Q: What is the target, and where does the antibody sit on it?

A: It is a phosphopantetheine-binding protein, or one domain of it, from Actinomycetes. The site is mostly helical, with a hydrophobic patch bordered by polar and acidic residues. All structures and binding effects here are predictions from modelled interfaces, not measurements.

Q: Here is the target: MTNTEAALTQAHTRVVGTLSEMIRRDVGALSADKRIVDDLGLDSTSILELLMKLEDEFGVEFDPDTFEPRHFETIGTLTEYVAGQAEEQD

And the starting antibody Fv: VH: QVQLQQSGPRLVRPSQTLSLTCAISGDSISAKLNFWSWIRQSPSRGLEWLGRTHAYLSGLNDYAVSVKSRITVNPDTSRNQFTLQLNSVTPEDTALYYCARETYNEETGTTDGFDYWGQGTLVTVSS VL: QSALTQPASVSGSPGQSITISCTGTSSDIGGYDQVNWYQQHPDKAPKVLLYEVSKRPSGVSSRFSGSKSGNTASLTISGLQAEDQADYHCSSYSVKDPYVFGGGTKLTVL

A model of the two together, with the target as the first chain:
């Protein structure tokens, strides 16, 4: 397993774990293709909470200037963003 | 002391775009925990939330279902302000428009309500 | 979209307690603890009185209290004073929109 693959796996586990804590209704499996807004029903306050929890989990600060709309499309695209940010600050 | 100062035209013709600006002093639009909303008030509908933006999450604004197809709220971090654009207005959009702030409370996981409001702008939509 | 129902008007005498109701559904008031109350004097912007059902911001008198049961939230004003004469609005988080408002209640102090 490469260091990049390990970072993605760790990021995926933490993103899913955090979402599982935040979501109080049955939304099915938290697969990478789940849409954060449309499938999980998160609004912008919930997404802010998610990001702050992930910052705490990873011990980093996400730079808002690096955010793009696609990063919040799915669990998978968010996972890729988070993994990239954690590696950059490592 | 946080103050929200509104500006923009008070008369708009039907089918045109209503545009308002809310300038912020005593706070930063980029504050991580703050959300910035537009709310309107009319005799027939009372208070009606229209939408909100967050400079940190500016691509993920929330808009009220009733106006979602016509509304845009944009932060302008360089001027410490945010704007409302409401397209294709009709006389039913005549209202007193407010901008307002709310702050995410990390201890409760929710926001503290709208704690600062602009002075209000009465916008009339008439030919 | 859900509308929250408030009485159109209520009245009371100085020193009395009054209660203003705000009724919604399981998709808003019943489903979340995010009910807010706002006071609005004539020609002024609303001012937050309570958030999260019963919490008071700094500077808001303890005469204002809030509660909720089922799909109905309540604002209680004890020790009614002339300055309490105003419009009162409730709001709630909803599954469709982050904020839905009640129609407002005019409080008259006799």
């Amino acid at each position: 397993m490469t260091n990049t693959e390990a970072a993605l796996t760790q990021a995926h586990t933490r993103v899913v774990g955090t979402l599982s804590e935040m979501i109080r209704r049955d939304v099915g499996a938290l697969s990478a293709d789940k849409r954060i807004v449309d499938d999980l029903g998160l609004d912008s306050t919930s997404i802010l909470e998610l990001l702050m929890k992930l910052e705490d989990e990873f011990g980093v600060e996400f730079d808002p200037d690096t955010f793009e709309p696609r990063h919040f499309e799915t669990i998978g695209t968010l996972t890729e963003y988070v993994a990239g940010q954690a590696e950059e600050q490592d | 002391q946080v103050q929200l100062q509104q500006s923009g035209p008070r008369l708009v013709r039907p089918s045109q775009t209503l545009s308002l600006t809310c300038a912020i002093s005593g706070d930063s639009i980029s504050a991580k925990l703050n959300f910035w909303s537009w709310i309107r008030q009319s005799p027939s509908r009372g208070l009606e939330w229209l939408g909100r933006t967050h400079a940190y999450l500016s691509g993920l604004n929330d808009y009220a279902v009733s106006v979602k197809s016509r509304i845009t709220v944009n932060p302008d971090t360089s001027r410490n302000q945010f704007t409302l654009q409401l397209n294709s207005v009709t006389p039913e959009d005549t209202a007193l428009y407010y901008c307002a702030r709310e702050t995410y409370n990390e201890e409760t996981g929710t926001t503290d309500g709208f704690d600062y409001w602009g002075q209000g702008t009465l916008v009339t939509v008439s030919s | 979209q859900s509308a929250l129902t408030q009485p159109a008007s209520v009245s009371g005498s100085p020193g009395q307690s009054i209660t203003i109701s705000c009724t919604g559904t399981s998709s808003d008031i019943g489903g979340y603890d995010q009910v807010n109350w706002y006071q609005q004097h004539p020609d002024k912007a609303p001012k937050v009185l309570l958030y999260e059902v019963s919490k008071r911001p700094s500077g808001v008198s303890s005469r204002f209290s809030g509660s909720k049961s089922g799909n109905t939230a309540s604002l209680t004003i004890s020790g009614l004073q002339a300055e309490d004469q105003a419009d009162y609005h409730c709001s709630s988080y909803s599954v469709k929109d982050p904020y839905v408002f009640g129609g407002g209640t005019k409080l008259t102090v006799l």

Numbering each chain sequentially, what touches what?

A: Heavy-chain Phe35 in CDR-H1, Tyr56 and Leu57 in CDR-H2, and Tyr104 in CDR-H3 converge on target Leu48. At the edges, heavy-chain Lys32 and Arg52 form salt bridges with target Glu55 and Asp43, respectively.

Q: Heavy-chain Tyr56 touches target Leu48, Pro64 and Phe67 and hydrogen-bonds to Glu55, while heavy-chain Glu106 touches target Met52. How does p.Tyr56Phe + p.Glu106Trp change predicted affinity?

A: Probably lowers it. No reliable pose emerges, so the lost hydroxyl and the bulky tryptophan both remain suspects.

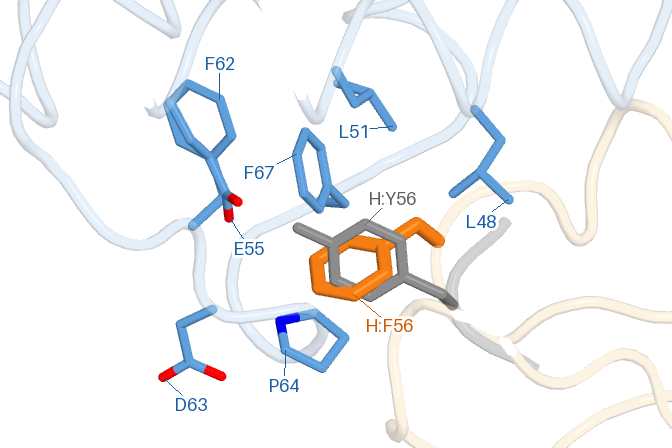
Heavy-chain p.Tyr56Phe, with the old side chain gray, the new one orange, and target residues including Leu48, Glu55 and Pro64 blue. These views use one predicted model apiece and draw its polar contacts as dashes; some don't hold up in repeat predictions, and the text doesn't count them.

Q: Heavy-chain Tyr104 covers target Thr45, Leu48, Glu49 and Met52. Should heavy-chain p.Tyr104Asn + p.Glu106Tyr be considered a gain-of-binding mutant?

A: No, it is predicted to lose binding. Its contacts are uncertain, but small, polar asparagine may cover that helix less well than a ring.

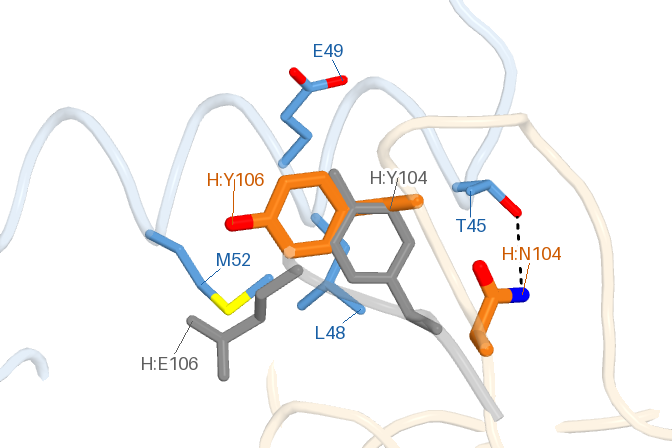
Heavy-chain p.Tyr104Asn + p.Glu106Tyr beside target Thr45, Leu48, Glu49 and Met52.

Q: Heavy-chain p.Tyr56Phe + p.Tyr104Val changes both tyrosines around target Leu48. Would it be expected to bind less well than the current lead?

A: Yes, weaker binding is predicted. Heavy-chain Phe56 meets target Phe62, Asp63, Pro64 and Phe67, while the valine only grazes Thr45 and Leu48. The salt bridge to target Asp43 also goes. Leaving Leu48 less covered may explain the loss.

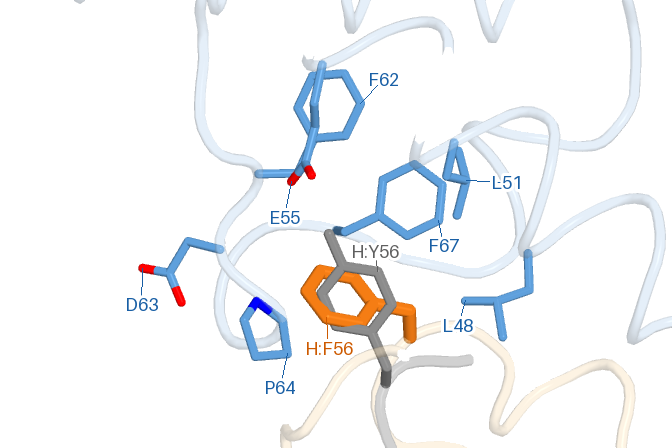
Heavy-chain p.Tyr56Phe beside target Leu48, Phe62, Asp63, Pro64 and Phe67.

Q: Heavy-chain Phe35 rests on target Ser44, Thr45 and Leu48, and heavy-chain Leu60 on target Ile47 and Phe72. What's heavy-chain p.Phe35Asn + p.Tyr56Val + p.Leu60Asn likely to do to binding?

A: Likely diminish it greatly. The pose is unresolved, but stripping hydrophobic surface from three contacts plausibly leaves too little to bury the patch.

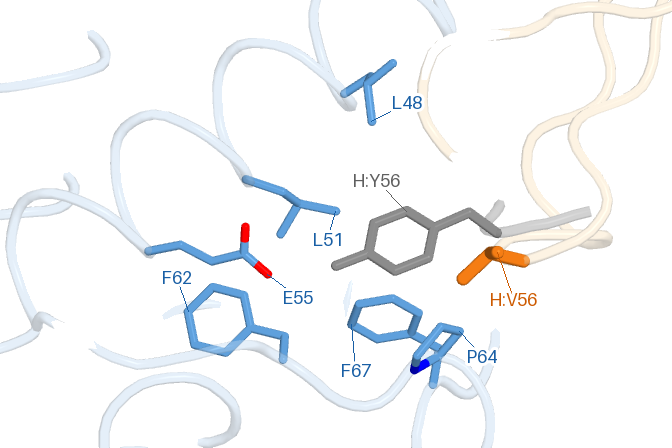
Heavy-chain p.Tyr56Val, laid onto the earlier design's pose, beside target Leu48, Pro64 and Phe67.

Q: Heavy-chain Leu57 lies against target Ile47 and Leu48. Is heavy-chain p.Tyr56Arg + p.Leu57Lys better, worse or the same as the current lead?

A: Far worse, by prediction, with no dependable pose. Although the target has acidic edges, these positions face mainly nonpolar side chains, where burying two charges is probably costly.

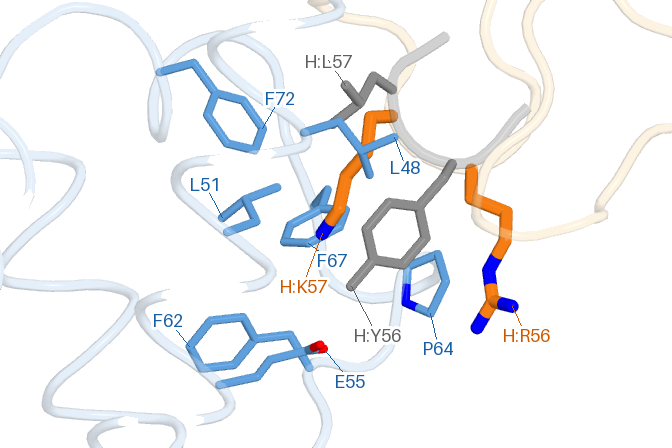
Heavy-chain p.Tyr56Arg + p.Leu57Lys, laid onto the earlier design's pose, beside target Leu48, Phe67 and Phe72.

Q: Returning to the tyrosines around target Leu48, how does heavy-chain p.Tyr56Phe + p.Tyr104His change predicted affinity?

A: Probably lowers it. Histidine keeps a ring, but a smaller, more polar one. Without a trustworthy pose, the cause stays open.

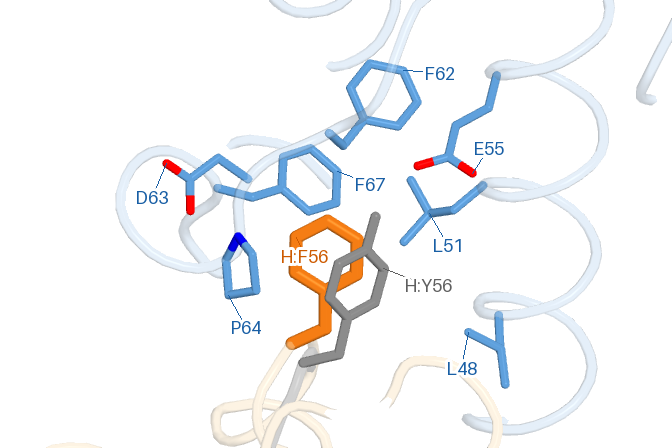
Heavy-chain p.Tyr56Phe beside target Leu48, Glu55, Pro64 and Phe67.

Q: Heavy-chain p.Phe35Leu + p.Tyr56Phe keeps two neighbours of target Leu48 hydrophobic. Should it be considered a gain-of-binding mutant?

A: No, it is expected to lose binding. The leucine keeps only target Thr45, and the phenylalanine only Pro64. Both leave Leu48, suggesting that shape matters alongside hydrophobicity.

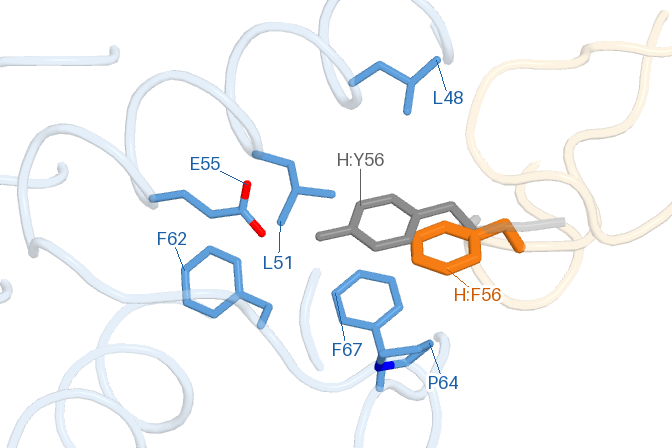
Heavy-chain p.Tyr56Phe beside target Leu48, Leu51, Glu55 and Pro64.

Q: Heavy-chain Leu33 and Glu106 both touch target Met52. Would heavy-chain p.Leu33Gly + p.Phe35Tyr + p.Glu106Arg be expected to bind less well than the current lead?

A: Yes, weaker binding is expected, so the starting design remains the lead. The glycine hardly reaches target Met52. The tyrosine touches target Thr45 and Leu48 and hydrogen-bonds to the Ser44 and Thr45 backbone, while the arginine keeps Met52 and forms a salt bridge with target Asp56. However, heavy-chain Arg52 loses its salt bridge, and heavy-chain Asp62 its bond to the target Ser44 backbone. The new polar contacts apparently fail to repay these losses.

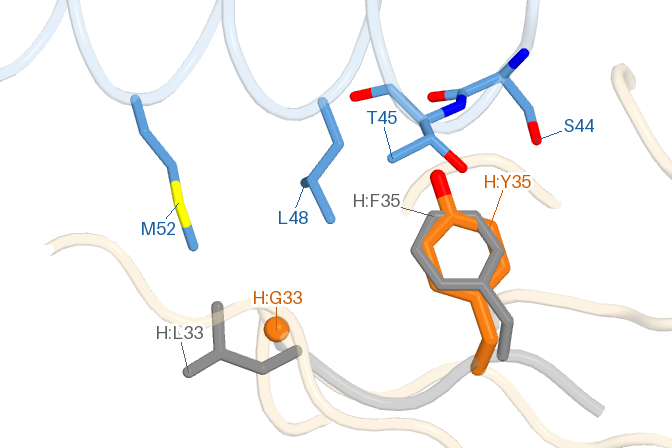
Heavy-chain p.Phe35Tyr + p.Leu33Gly beside target Ser44, Thr45, Leu48 and Met52.

Q: Heavy-chain Ser58 in CDR-H2 has no lasting contact, whereas Tyr104 lies along the target helix. What's p.Ser58Ala + p.Tyr104Phe likely to do to binding?

A: Likely enhance it, and this mutant becomes the current lead. The alanine meets target Phe67 and Glu68, and the phenylalanine keeps the tyrosine's partners. Heavy-chain Lys32 gains target Leu48, while heavy-chain Leu60 loses target Phe72. Each mutation removes a hydroxyl, which may make burial easier, though neither is tested alone.

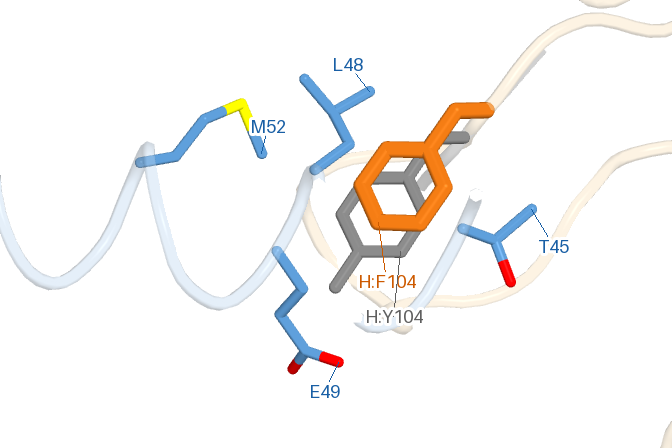
Heavy-chain p.Tyr104Phe beside target Thr45, Leu48, Glu49 and Met52.

Q: Heavy-chain Thr111 grazes target Thr45, and light-chain Tyr93 in CDR-L3 hydrogen-bonds to target Asp43. Is heavy-chain p.Thr111Val + light-chain p.Tyr93Phe better, worse or the same?

A: About the same in predicted binding, so the lead stays. Both new residues only brush their partners, and heavy-chain His54 leaves target Leu48. The lost hydrogen bond may contribute little net benefit here.

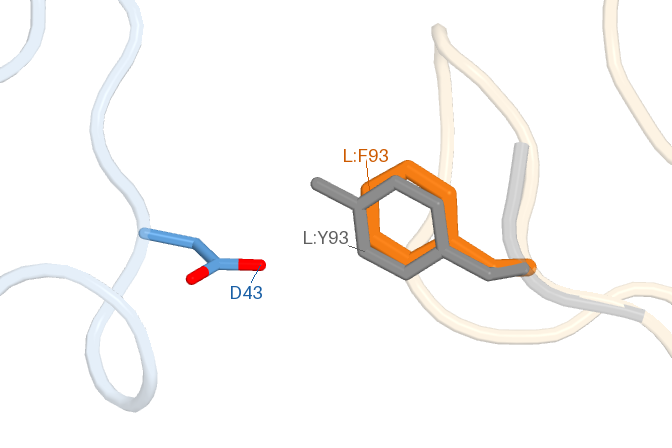
Light-chain p.Tyr93Phe beside target Asp43.

Q: Heavy-chain Leu57 now touches target Ile47, Leu48, Phe67 and Phe72, with heavy-chain Phe35 and Tyr56 still on Leu48. How does p.Phe35Thr + p.Tyr56Gln + p.Leu57Gly change predicted affinity?

A: Probably lowers it sharply. No pose is convincing, but replacing two rings with polar groups and removing the leucine side chain presumably dismantles the hydrophobic centre.

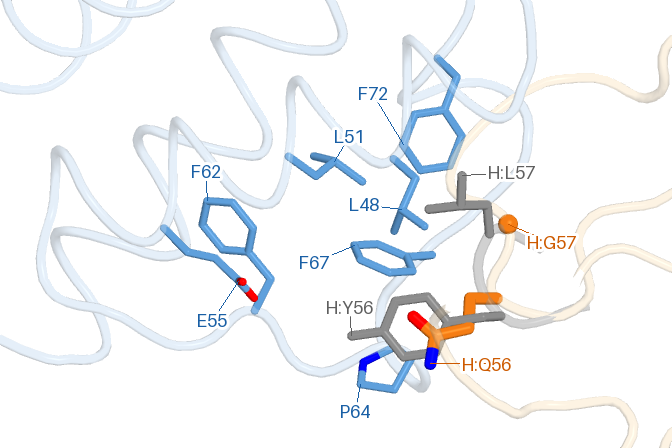
Heavy-chain p.Leu57Gly + p.Tyr56Gln, laid onto the earlier design's pose, beside target Leu48, Phe67 and Phe72.

Q: Heavy-chain Gly109 in CDR-H3 skims target Glu49, and light-chain Tyr99 in CDR-L3 has no consistent contact. Should heavy-chain p.Gly109Ala + light-chain p.Tyr99His be considered a gain-of-binding mutant?

A: Yes, it is predicted to gain binding, and both mutations carry forward. The alanine settles against target Glu49, although heavy-chain Phe104 loses target Met52. The added methyl may fill a small gap. The histidine makes no regular contact, but could act indirectly.

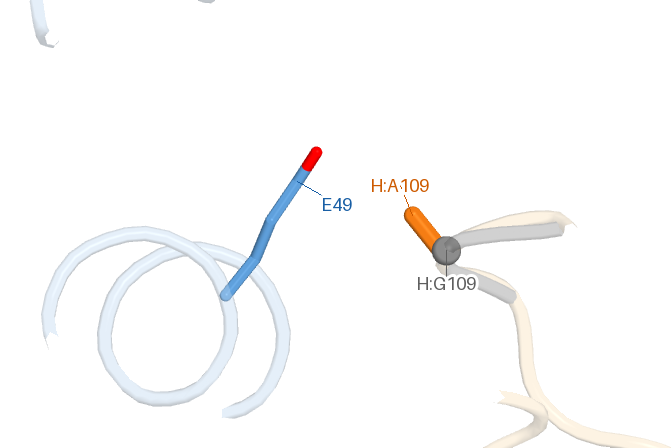
Heavy-chain p.Gly109Ala beside target Glu49.

Q: Heavy-chain p.Phe35Ile + p.Tyr56Val + p.Phe104Tyr alters three rings that touch target Leu48. Would it be expected to bind less well than the current lead?

A: Yes, much weaker binding is predicted. The isoleucine scarcely reaches target Thr45, the valine keeps only Pro64, and the tyrosine holds Thr45 and Leu48. Heavy-chain Lys32 also loses target Leu48 and Met52. The two beta-branched side chains are probably too short to replace the rings.

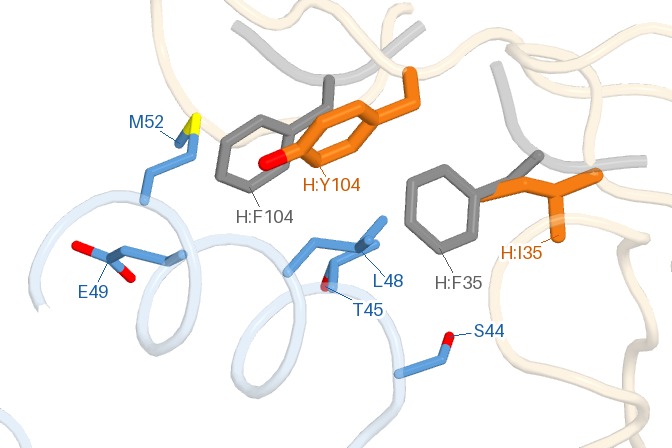
Heavy-chain p.Phe104Tyr + p.Phe35Ile beside target Ser44, Thr45, Leu48 and Glu49.

Q: Heavy-chain Leu33 now lacks a stable contact, while Phe35 still covers target Ser44, Thr45 and Leu48. What's p.Leu33Lys + p.Phe35Gln likely to do to binding?

A: Likely diminish it greatly. The lysine finds no steady partner. The glutamine hydrogen-bonds to target Ser44 and Thr45 but abandons Leu48, and heavy-chain Leu57 loses target Ile47 and Phe67. Hydrogen bonds seem a poor exchange for this packing.

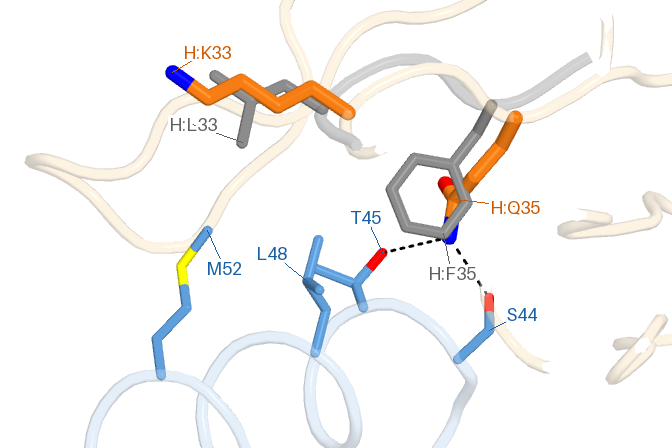
Heavy-chain p.Phe35Gln + p.Leu33Lys beside target Ser44, Thr45, Leu48 and Met52.

Q: Heavy-chain Tyr56 touches target Leu48, Pro64 and Phe67, now without the Glu55 bond, and heavy-chain Glu106 touches target Met52. Is p.Tyr56Leu + p.Glu106Leu better, worse or the same?

A: About the same, as modelled, so it is not kept. Heavy-chain Leu56 meets target Leu51, Phe62, Pro64 and Phe67, and heavy-chain Leu106 meets target Glu49 and Met52. This new packing may offset reduced coverage of target Leu48 and a lost salt bridge to Asp43.

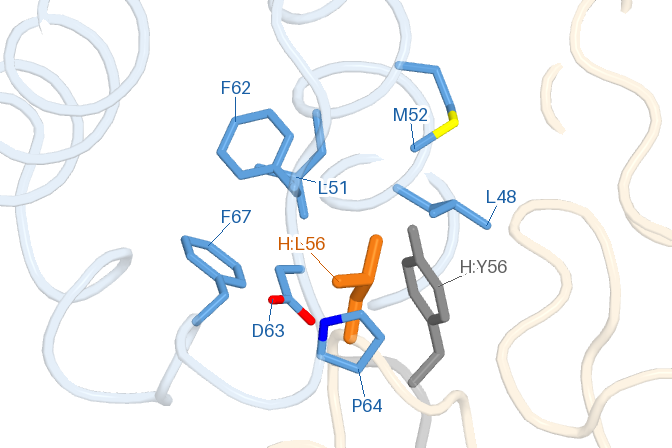
Heavy-chain p.Tyr56Leu beside target Leu51, Phe62, Pro64 and Phe67.

Q: Heavy-chain His54 in CDR-H2 touches target Leu48, while heavy-chain Asn34 in CDR-H1 and Thr110 in CDR-H3 have no persistent contact. How does p.Asn34Arg + p.His54Ala + p.Thr110Gly change predicted affinity?

A: Probably raises it, making this the current lead. The alanine just brushes target Ser44, and the other two remain without steady partners. Elsewhere, heavy-chain Leu33 reaches target Leu48, heavy-chain Arg52 hydrogen-bonds to target Thr45, and heavy-chain Ala58 adds target Pro69. Heavy-chain Lys32 loses its packing and salt bridge. Removing the histidine ring may let its neighbours resettle, but no single mutation can be credited.

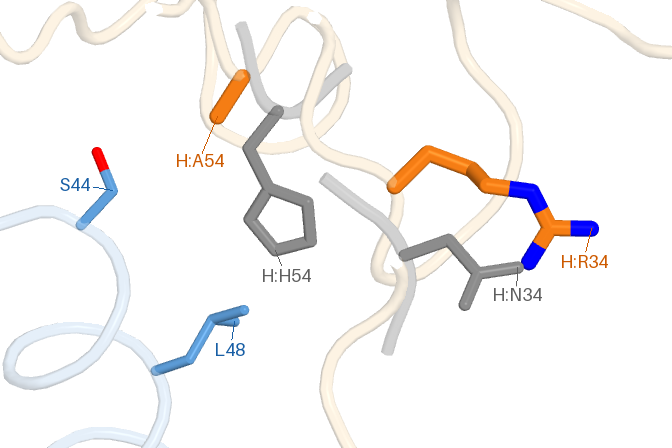
Heavy-chain p.His54Ala + p.Asn34Arg with target Ser44 and Leu48.

Q: Which design is best overall?

A: That mutant, predicted to bind far better than the start, with a confidently modelled interface. It carries heavy-chain p.Asn34Arg + p.His54Ala + p.Ser58Ala + p.Tyr104Phe + p.Gly109Ala + p.Thr110Gly and light-chain p.Tyr99His.

Its sequence is: VH: QVQLQQSGPRLVRPSQTLSLTCAISGDSISAKLRFWSWIRQSPSRGLEWLGRTAAYLAGLNDYAVSVKSRITVNPDTSRNQFTLQLNSVTPEDTALYYCARETFNEETAGTDGFDYWGQGTLVTVSS VL: QSALTQPASVSGSPGQSITISCTGTSSDIGGYDQVNWYQQHPDKAPKVLLYEVSKRPSGVSSRFSGSKSGNTASLTISGLQAEDQADYHCSSYSVKDPHVFGGGTKLTVL

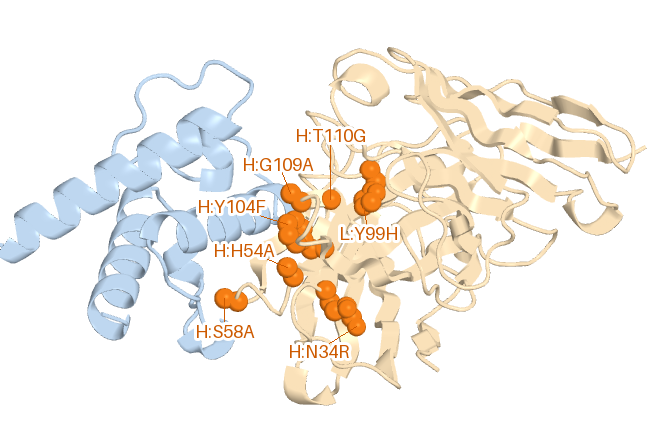
The final complex, with the target pale blue, the binder pale orange, and side chains that differ from the start as orange spheres.

Q: What does this target want from a binder?

A: The predictions favor hydrophobic cover over target Leu48, extending to Pro64, Phe67 and Phe72. That comes from heavy-chain Phe35, Tyr56, Leu57 and a large ring at 104, with heavy-chain Leu60 on target Ile47. Leucine at heavy-chain 56 is tolerated in one pairing. Alanine appears to suit heavy-chain 54, 58 and 109, although each arrives with other mutations.

At the polar edge, the favored design hydrogen-bonds through heavy-chain Arg52 to target Thr45, heavy-chain framework Asp62 to target Ser44, and light-chain Tyr93 to target Asp43 and Ser46, though that last hydroxyl seems dispensable in an earlier lead. Light-chain Gly31 and Tyr32 also engage target Arg24.

The predictions disfavor every combination tried that replaces heavy-chain Phe35 or Leu57, puts phenylalanine, valine, glutamine or arginine at heavy-chain 56, or gives up the six-membered ring at heavy-chain 104. Above all, they argue against trading central packing for charges or extra hydrogen bonds.